The starting design was a 72-residue minibinder against the molybdopterin synthase sulfur carrier subunit from a TACK group archaeon.

Target sequence: MKVEVRAFATLSNLVGGGFLEVELPEGSTVGDLLADLARRLGRPFREAVMEEDGHLSKYVKVFVSGRDIDFLSGLDTTLKDGDEVALLPLAGGG

Starting binder: MRIRVERERGEAVANFEDEEGDLLAVFVAYKDDDGNVVPTPYFASEDDEEGRRIFRENRDTVRRVVRYVRRQ

This is the structural model for those sequences.
């Protein structure tokens, strides 16, 4: 299946200028996608998006087809063909 | 409700947060590869209708974000 990845603001330069298409096995999750991106894009992406323990950075929000994964299944959210996964940085407080 | 707008070359992000600082909705505008301005809503609450209401009630902010990107 194919998913679209969009990254904005300071994350865009880490993700092919802000957009990539990624092919994944059917039934892959958001976590699987992020692992694939970390492998493809290397340390700069991994360090920006993930914590040392493998969890998502608290400074990044992830949306699947416009919906925050915190209201889905988090990193275990299953992706479908044609889904858009958006990565948005959270600015430090006010 | 708190509104925070971030601007970059070719894109702008309006974050809509509750009083505790939790994200409720995000409105993004960016230029695609063809130079078209693409408005994109993201919903960070349980109810999409809340995000749509927020964008309606704050249309001046949404329009400003789009206009900024168009001029880039």
């Amino acid at each position: 299946m194919k998913v679209e990845v969009r990254a904005f603001a300071t994350l865009s330069n880490l993700v092919g200028g802000g957009f990539l298409e990624v092919e994944l096995p059917e039934g892959s999750t958001v976590g699987d996608l992020l692992a694939d991106l970390a492998r493809r894009l290397g340390r700069p992406f991994r360090e920006a998006v993930m914590e040392e323990d493998g969890h998502l950075s608290k400074y990044v929000k992830v949306f699947v087809s416009g919906r925050d994964i915190d209201f889905l299944s988090g990193l275990d959210t299953t992706l479908k063909d044609g889904d858009e996964v958006a990565l948005l940085p959270l600015a430090g407080g006010g | 409700m708190r509104i925070r707008v971030e601007r970059e070359r070719g894109e702008a992000v309006a974050n809509f947060e509750d009083e505790e600082g939790d994200l409720l909705a995000v409105f993004v505008a960016y230029k695609d590869d063809d130079g078209n301005v693409v408005p994109t809503p993201y919903f960070a609450s349980e109810d999409d209708e809340e995000g749509r209401r927020i964008f309606r009630e704050n249309r001046d902010t949404v329009r400003r974000v789009v206009r900024y990107v168009r001029r880039q």

All structures and binding effects described here were computed, and none was measured.

The binder's fourth strand ran along a target loop, with Phe43 forming backbone hydrogen bonds to the target's Gly66 and Asp68. Next to it, Tyr42 lay against the target's Phe8, Phe63, Gly66, Ala86 and Leu88 and hydrogen-bonded to Glu84. In the following binder loop, Ala44 met the target's Asp68, Glu46 met Phe71, and Asp48 formed a salt bridge with Arg67.

The binder's Glu11, Val28 and Tyr30 surrounded the target's Phe8, with Glu11 hydrogen-bonded to the Ala9 backbone and Tyr30 to Arg6. Binder residues Glu8, Leu23 and Val26 touched the target's Ala9, Lys61 and Leu88, respectively.

## Mutant 1: Leu23→Val and Ala44→Glu

In the model, Leu23→Val with Ala44→Glu left the binder far worse at binding. No reliable pose emerged. Valine shortened a side chain that had reached the target's Lys61, while glutamate put a negative charge near its Asp68. Either could have contributed.

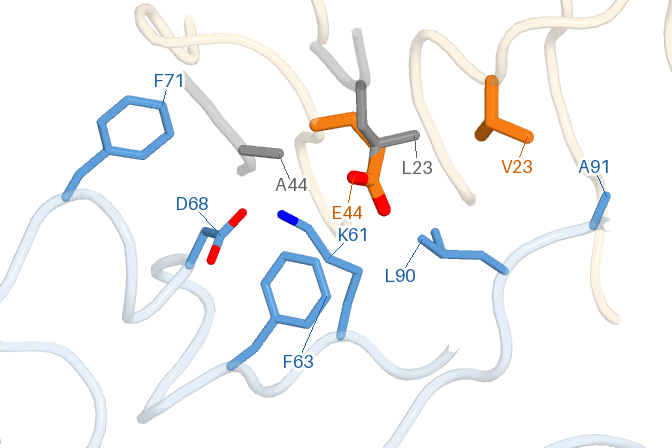
Ala44→Glu and Leu23→Val near target Lys61, Phe63, Asp68 and Phe71, with old side chains gray, new ones orange and target residues blue. In every panel, a dashed line is a polar contact in that particular model; a bond that most other predictions lack is treated as absent in the text.

## Mutant 2: Arg9→Pro and Asp48→Pro

Arg9→Pro with Asp48→Pro was predicted to bind more tightly than the starting design, and both mutations were kept. Position 9 had no stable target contact before or after. Pro48 gave up the salt bridge but still rested on the target's Arg67, which Phe43 now also touched, while Ala44 left Asp68. Proline restricts the backbone, so stiffer loops may explain the gain.

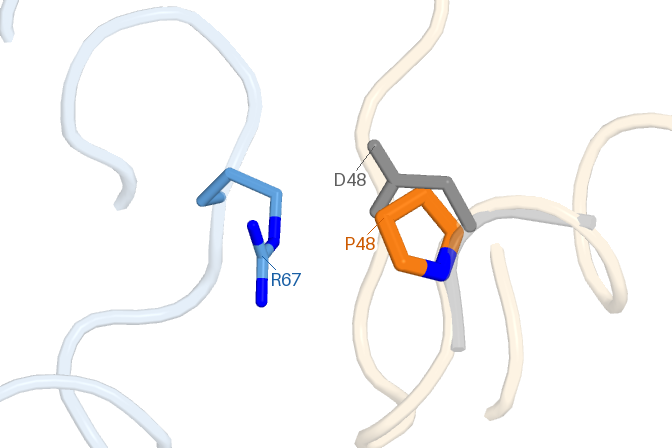
Asp48→Pro beside target Arg67.

## Mutant 3: Tyr42→Phe and Ala44→Arg

With Tyr42→Phe and Ala44→Arg, predicted affinity fell far below that of the best design so far, and the pose became uncertain. Phenylalanine lacked the hydroxyl that could bond to the target's Glu84. Arginine may have been too large to replace Ala44, which by now sat against the target's Phe63.

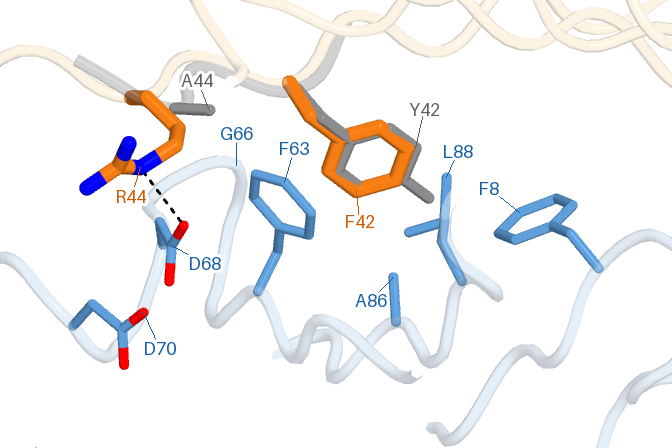
Tyr42→Phe and Ala44→Arg near target Phe8, Phe63, Asp68 and Leu88.

## Mutant 4: Gly10→Asn and Phe43→Glu

The Gly10→Asn and Phe43→Glu mutations enhanced predicted affinity and were carried forward. Loop position 10 remained away from the target. Glu43 no longer packed against the target's Arg67 but preserved the backbone bonds to Gly66 and Asp68, which evidently did not require an aromatic side chain. The binder's Val13 and Leu23 gained contact with target Leu88 and Lys61, respectively, while Tyr42 lost Leu88. A negative charge near Arg67 may have helped, although no salt bridge appeared.

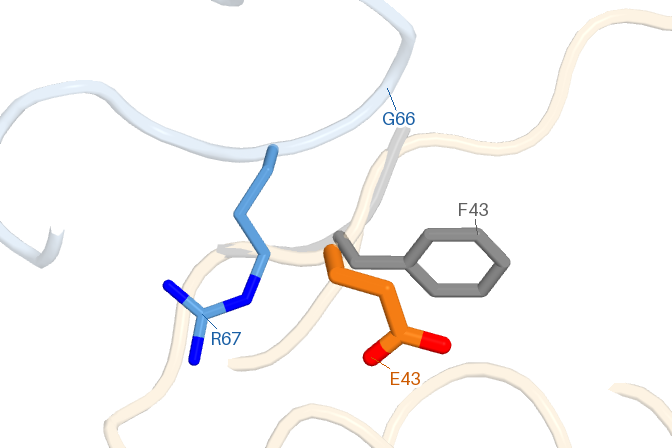
Phe43→Glu beside target Gly66 and Arg67.

## Mutant 5: Asp32→Glu and Pro41→Leu

The mutant with Asp32→Glu and Pro41→Leu was expected to bind less tightly than the best design so far. Glu32 newly grazed the target's Arg6, and Leu41, like proline, only brushed Gly66. Tyr42 replaced Val13 against target Leu88, and Leu23 lost Lys61. Removing proline may have loosened the strand that pairs with the target.

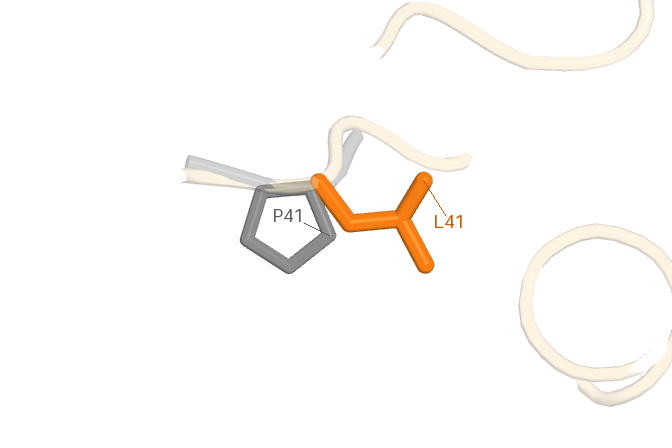
Pro41→Leu, with no target residue close enough to be drawn.

## Mutant 6: Tyr42→His and Glu46→Tyr

Tyr42→His with Glu46→Tyr appeared to make the modelled binder much weaker, and no dependable complex was found. The smaller, polar histidine may have suited the target's Phe8 and Phe63 poorly. Tyrosine at 46 could also have disturbed a loop position that had touched target Phe71 and made a backbone hydrogen bond with Arg67.

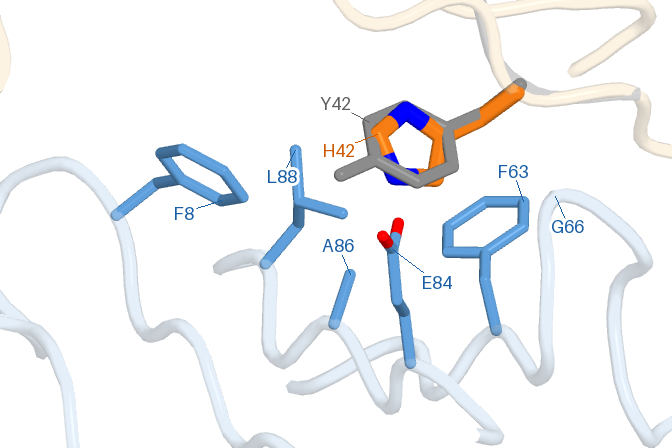
Tyr42→His among target Phe8, Phe63, Glu84 and Ala86.

## Mutant 7: Asp33→Gly and Val65→Ile

Asp33→Gly with Val65→Ile was probably indistinguishable from the best design so far in predicted binding, and was not retained. Neither position, one in a loop and the other in the second helix, made lasting target contact before or after.

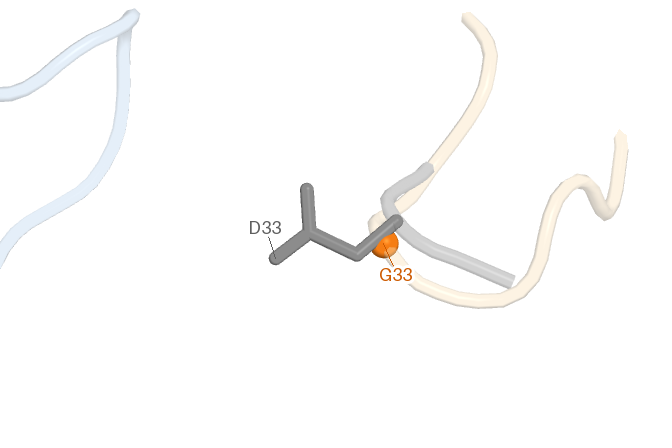
Asp33→Gly, with no target residue near enough to be shown.

## Mutant 8: Ser45→Thr and Pro48→Asp

After Ser45→Thr and Pro48→Asp, computed affinity was greatly diminished. Ser45 had lightly touched the target's Arg67 and Phe71, whereas threonine brushed only Phe71. Asp48 lay against Arg67 without recovering its original salt bridge. Tyr42 displaced Val13 at target Leu88, and Ala44 regained Asp68. The result fitted a role for Pro48 in shaping the loop, though the branched threonine could share responsibility.

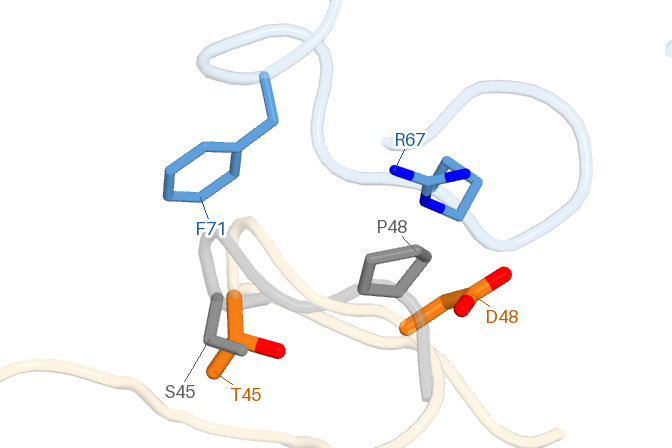
Ser45→Thr and Pro48→Asp beside target Arg67 and Phe71.

## Mutant 9: Glu11→Gly and Val28→Ala

The Glu11→Gly and Val28→Ala mutations sharply reduced predicted affinity. Gly11 lost both the packing against the target's Phe8 and the hydrogen bond to the Ala9 backbone, which the binder's Glu8 took over. Ala28 still reached target Phe8, but Tyr30 no longer did. Trimming both strand residues probably left that ring poorly covered.

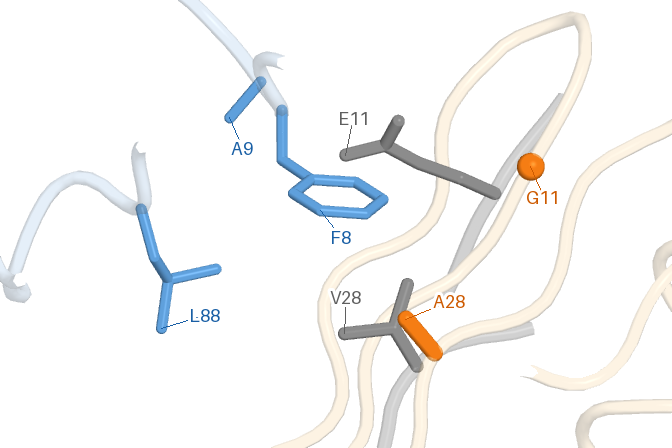
Val28→Ala and Glu11→Gly near target Phe8, Ala9 and Leu88.

## Mutant 10: Val13→Ile and Tyr42→Glu

The mutant carrying Val13→Ile and Tyr42→Glu was expected to bind far less tightly than the best design so far. Ile13 maintained valine's contact with the target's Leu88. Glu42 kept only Phe63 from tyrosine's broad set of target contacts. Placing a carboxylate on this largely nonpolar surface, near target Glu84, was probably costly.

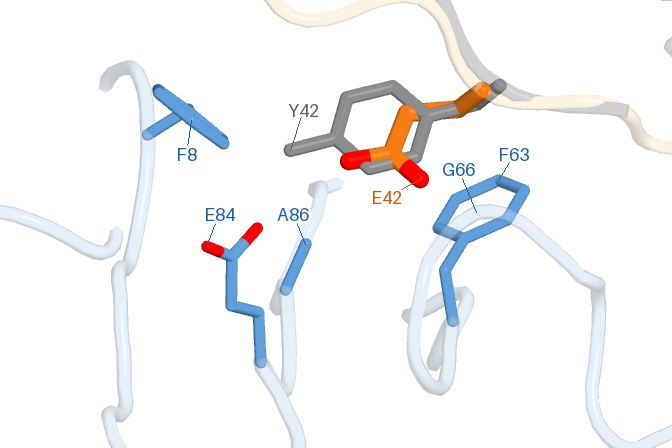
Tyr42→Glu among target Phe8, Phe63, Glu84 and Ala86.

## Mutant 11: Tyr30→Phe and Ser45→Thr

In the model, Tyr30→Phe with Ser45→Thr made the binder worse at binding. Phe30 still lay against the target's Arg6 and Phe8 but lacked the hydroxyl to bond with Arg6. Thr45 gained a backbone hydrogen bond with target Arg67, Tyr42 took over Leu88 from Val13, and Ala44 touched Asp68. The missing hydroxyl was a plausible cause, but Thr45 had also been present in the weakened mutant 8.

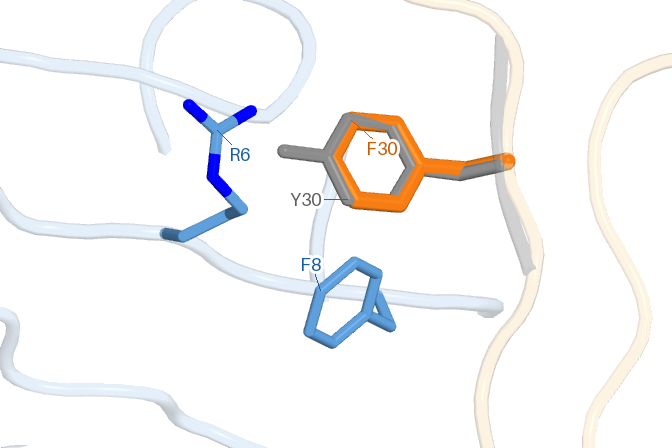
Tyr30→Phe beside target Arg6 and Phe8.

## Mutant 12: Tyr30→Ala and Pro48→Glu

Tyr30→Ala with Pro48→Glu was predicted to be much looser than the best design so far. Ala30 lost its hold on the target's Arg6 and Phe8. Glu48 formed a salt bridge with target Arg67, and the binder's Thr40 hydrogen-bonded to Arg6, but these apparently could not offset losing the aromatic ring, the proline or both.

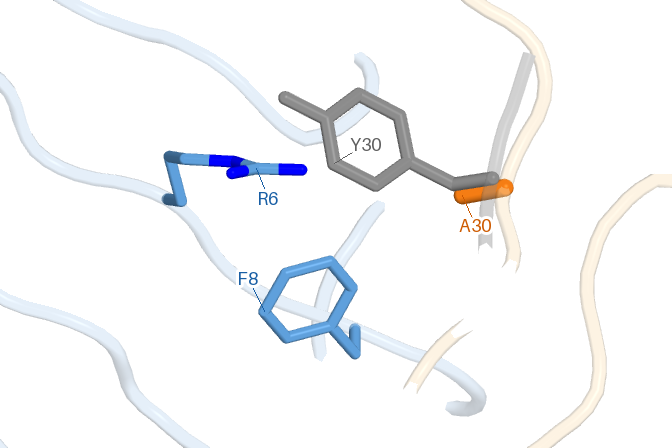
Tyr30→Ala beside target Arg6 and Phe8.

## Mutant 13: Val13→Ile and Tyr42→Leu

With Val13→Ile and Tyr42→Leu, predicted affinity improved, and this mutant became the best design so far. Ile13 stayed on the target's Leu88. Leu42 retained only target Phe63, giving up Phe8, Gly66, Ala86 and the hydrogen bond to Glu84.

Mutant 10 had the same contacts at these positions and differed only in carrying Glu42, so leucine was clearly favored over glutamate, presumably because it is nonpolar. The contacts did not explain the gain over tyrosine, to which Ile13 may have contributed.

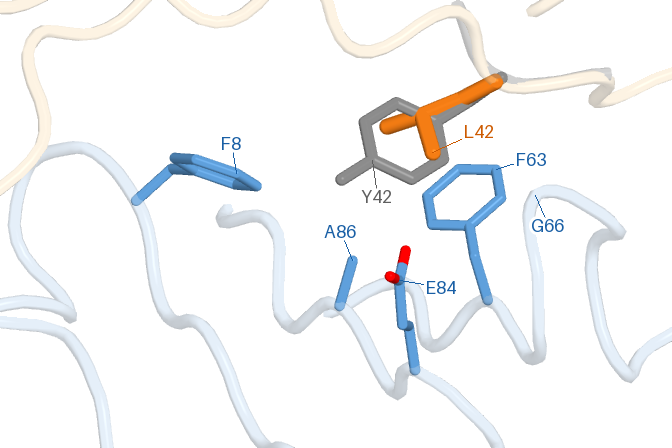
Tyr42→Leu among target Phe8, Phe63, Glu84 and Ala86.

## Mutant 14: Glu8→Phe and Ala44→Gly

The Glu8→Phe and Ala44→Gly mutations greatly reduced computed affinity. The binder's new Phe8 made fuller contact with the target's Ala9 than glutamate had. Gly44, however, only skimmed target Phe63, Asp68 and Phe71. Removing the methyl group may have cost packing against Phe63 and made the loop more flexible.

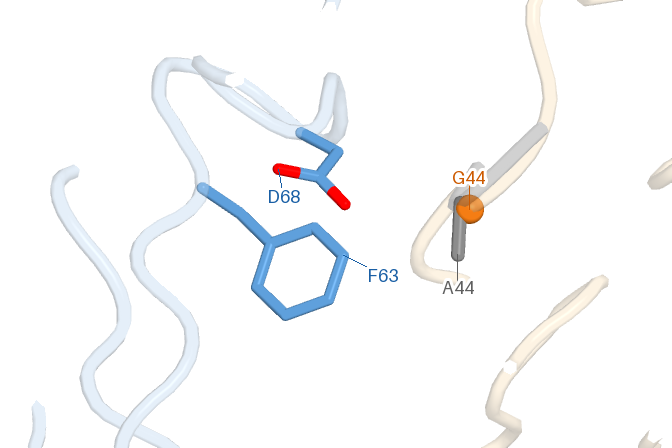
Ala44→Gly beside target Phe63 and Asp68.

## Mutant 15: Glu11→Asp and Ala44→Ile

The mutant with Glu11→Asp and Ala44→Ile was expected to bind much more weakly than the best design so far. Asp11 preserved the contacts with the target's Phe8 and Ala9. Ile44 reached target Lys61 as well as Phe63, and the binder's Glu8 settled against Ala9. These contacts did not account for the decline, though crowding at 44 or strain from the shorter Asp11 was possible.

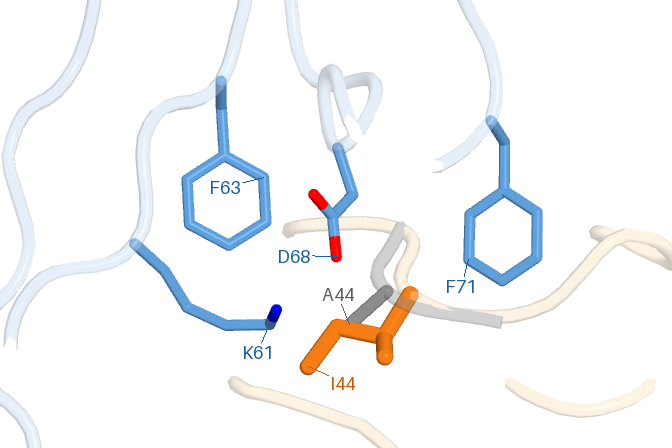
Ala44→Ile near target Lys61, Phe63, Asp68 and Phe71.

## Mutant 16: Glu11→Val and Ala44→Leu

Glu11→Val with Ala44→Leu appeared to leave the modelled binder far worse at binding. Val11 could not hydrogen-bond to the target's Ala9 as glutamate had, and scarcely reached Phe8. Leu44, like isoleucine, extended to target Lys61 while touching Phe63. The lost bond and the added bulk could both have counted against it.

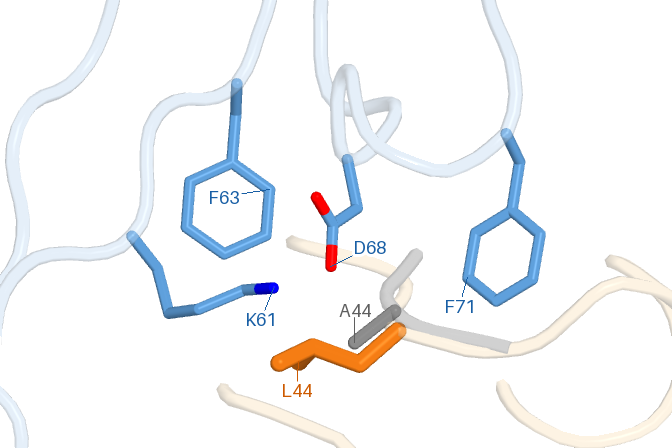
Ala44→Leu near target Lys61, Phe63, Asp68 and Phe71.

## Mutant 17: Val26→Ala and Arg52→Leu

Val26→Ala with Arg52→Leu was predicted to bind more tightly than the best design so far, and both were adopted. Ala26, in the third strand, had only marginal contact with the target's Leu88, where valine had packed. Position 52, in the first helix, stayed clear of the target. The contacts offered no explanation, and the benefit may have arisen within the binder's own fold.

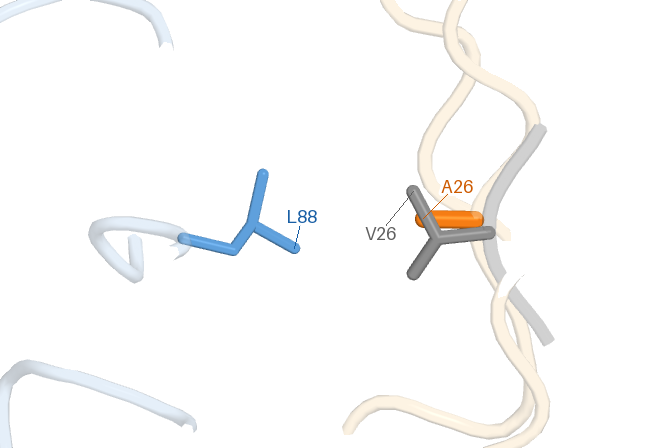
Val26→Ala beside target Leu88.

## Mutant 18: Leu42→Ile and Ala44→Leu

After Leu42→Ile and Ala44→Leu, predicted affinity dropped steeply and the binder could not be placed with confidence. Both original residues had rested on the target's Phe63. Moving the branch point at 42 while enlarging 44 may have spoiled that fit.

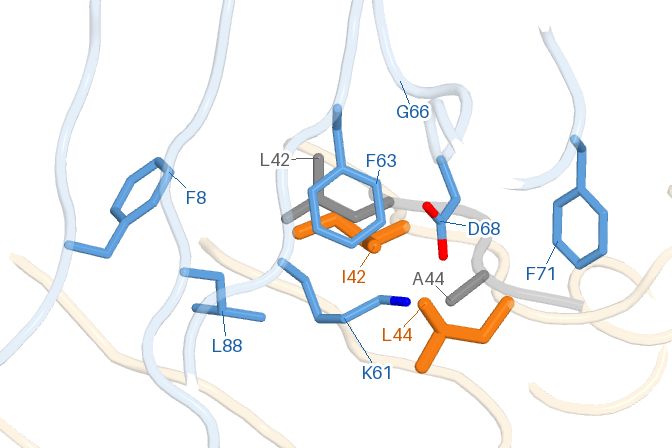
Ala44→Leu and Leu42→Ile near target Phe8, Lys61, Phe63 and Asp68.

## Mutant 19: Arg4→Met and Ala44→His

The Arg4→Met and Ala44→His mutations strongly reduced predicted affinity. Met4 lost arginine's contact with the target's Ala91. His44 hydrogen-bonded to target Asp68 and lay against Asp68 and Phe71, but left Phe63. These new interactions apparently did not compensate for those lost.

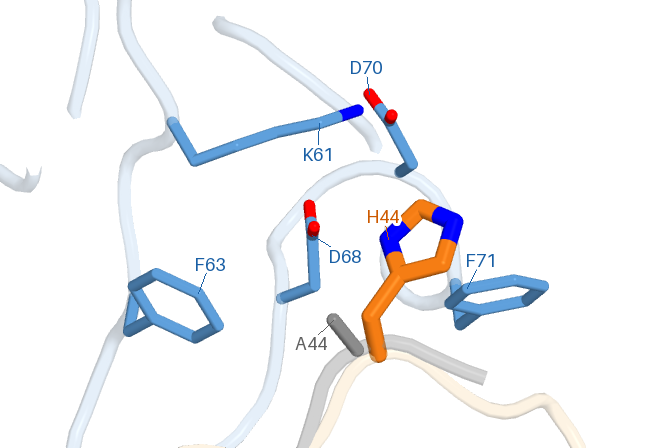
Ala44→His near target Lys61, Phe63, Asp68 and Phe71.

## What the target wants from a binder

The best design overall was mutant 17, which had a confidently modelled interface and was predicted to bind far better than the start. It carried Arg9→Pro, Gly10→Asn, Val13→Ile, Val26→Ala, Tyr42→Leu, Phe43→Glu, Asp48→Pro and Arg52→Leu.

Final binder: MRIRVEREPNEAIANFEDEEGDLLAAFVAYKDDDGNVVPTPLEASEDPEEGLRIFRENRDTVRRVVRYVRRQ

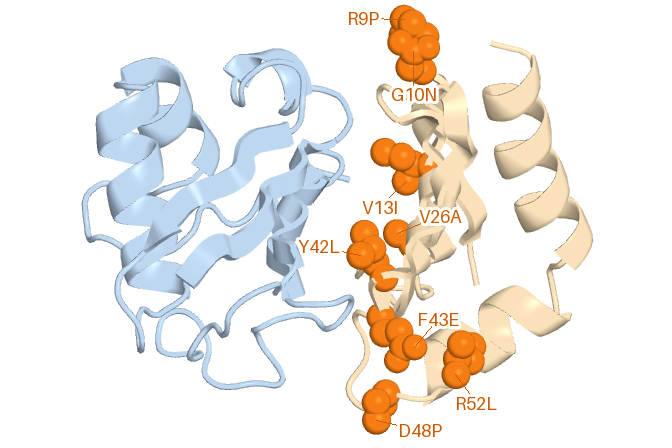
The final complex, with the target pale blue, the binder pale orange and side chains that differ from the start as orange spheres.

Because mutations came in pairs, most preferences were inferred. The predictions favored a binder strand paired with the target's Gly66 and Asp68 through the backbone of position 43, where glutamate served well. On either side, they favored nonpolar Leu42 and small Ala44 against target Phe63. Every mutant that replaced Ala44, whether with a smaller, larger or charged residue, was predicted to be far weaker.

Around the target's Phe8, the predictions favored Val28, a Glu11 able to bond to the target's Ala9 backbone, and Tyr30, with a ring for packing and a hydroxyl for target Arg6. At the edges, the binder's Ile13 met Leu88, Leu23 met Leu90, Arg4 met Ala91 and Glu46 met Phe71. Designs with proline at 41 and 48 and serine at 45 fared better.

The predictions argued against a negative charge at 42, any change of size at 44, trimming the side chains around target Phe8, and exchanging Pro48 for an acidic residue to pair with target Arg67. Added contacts alone were a poor guide to predicted binding.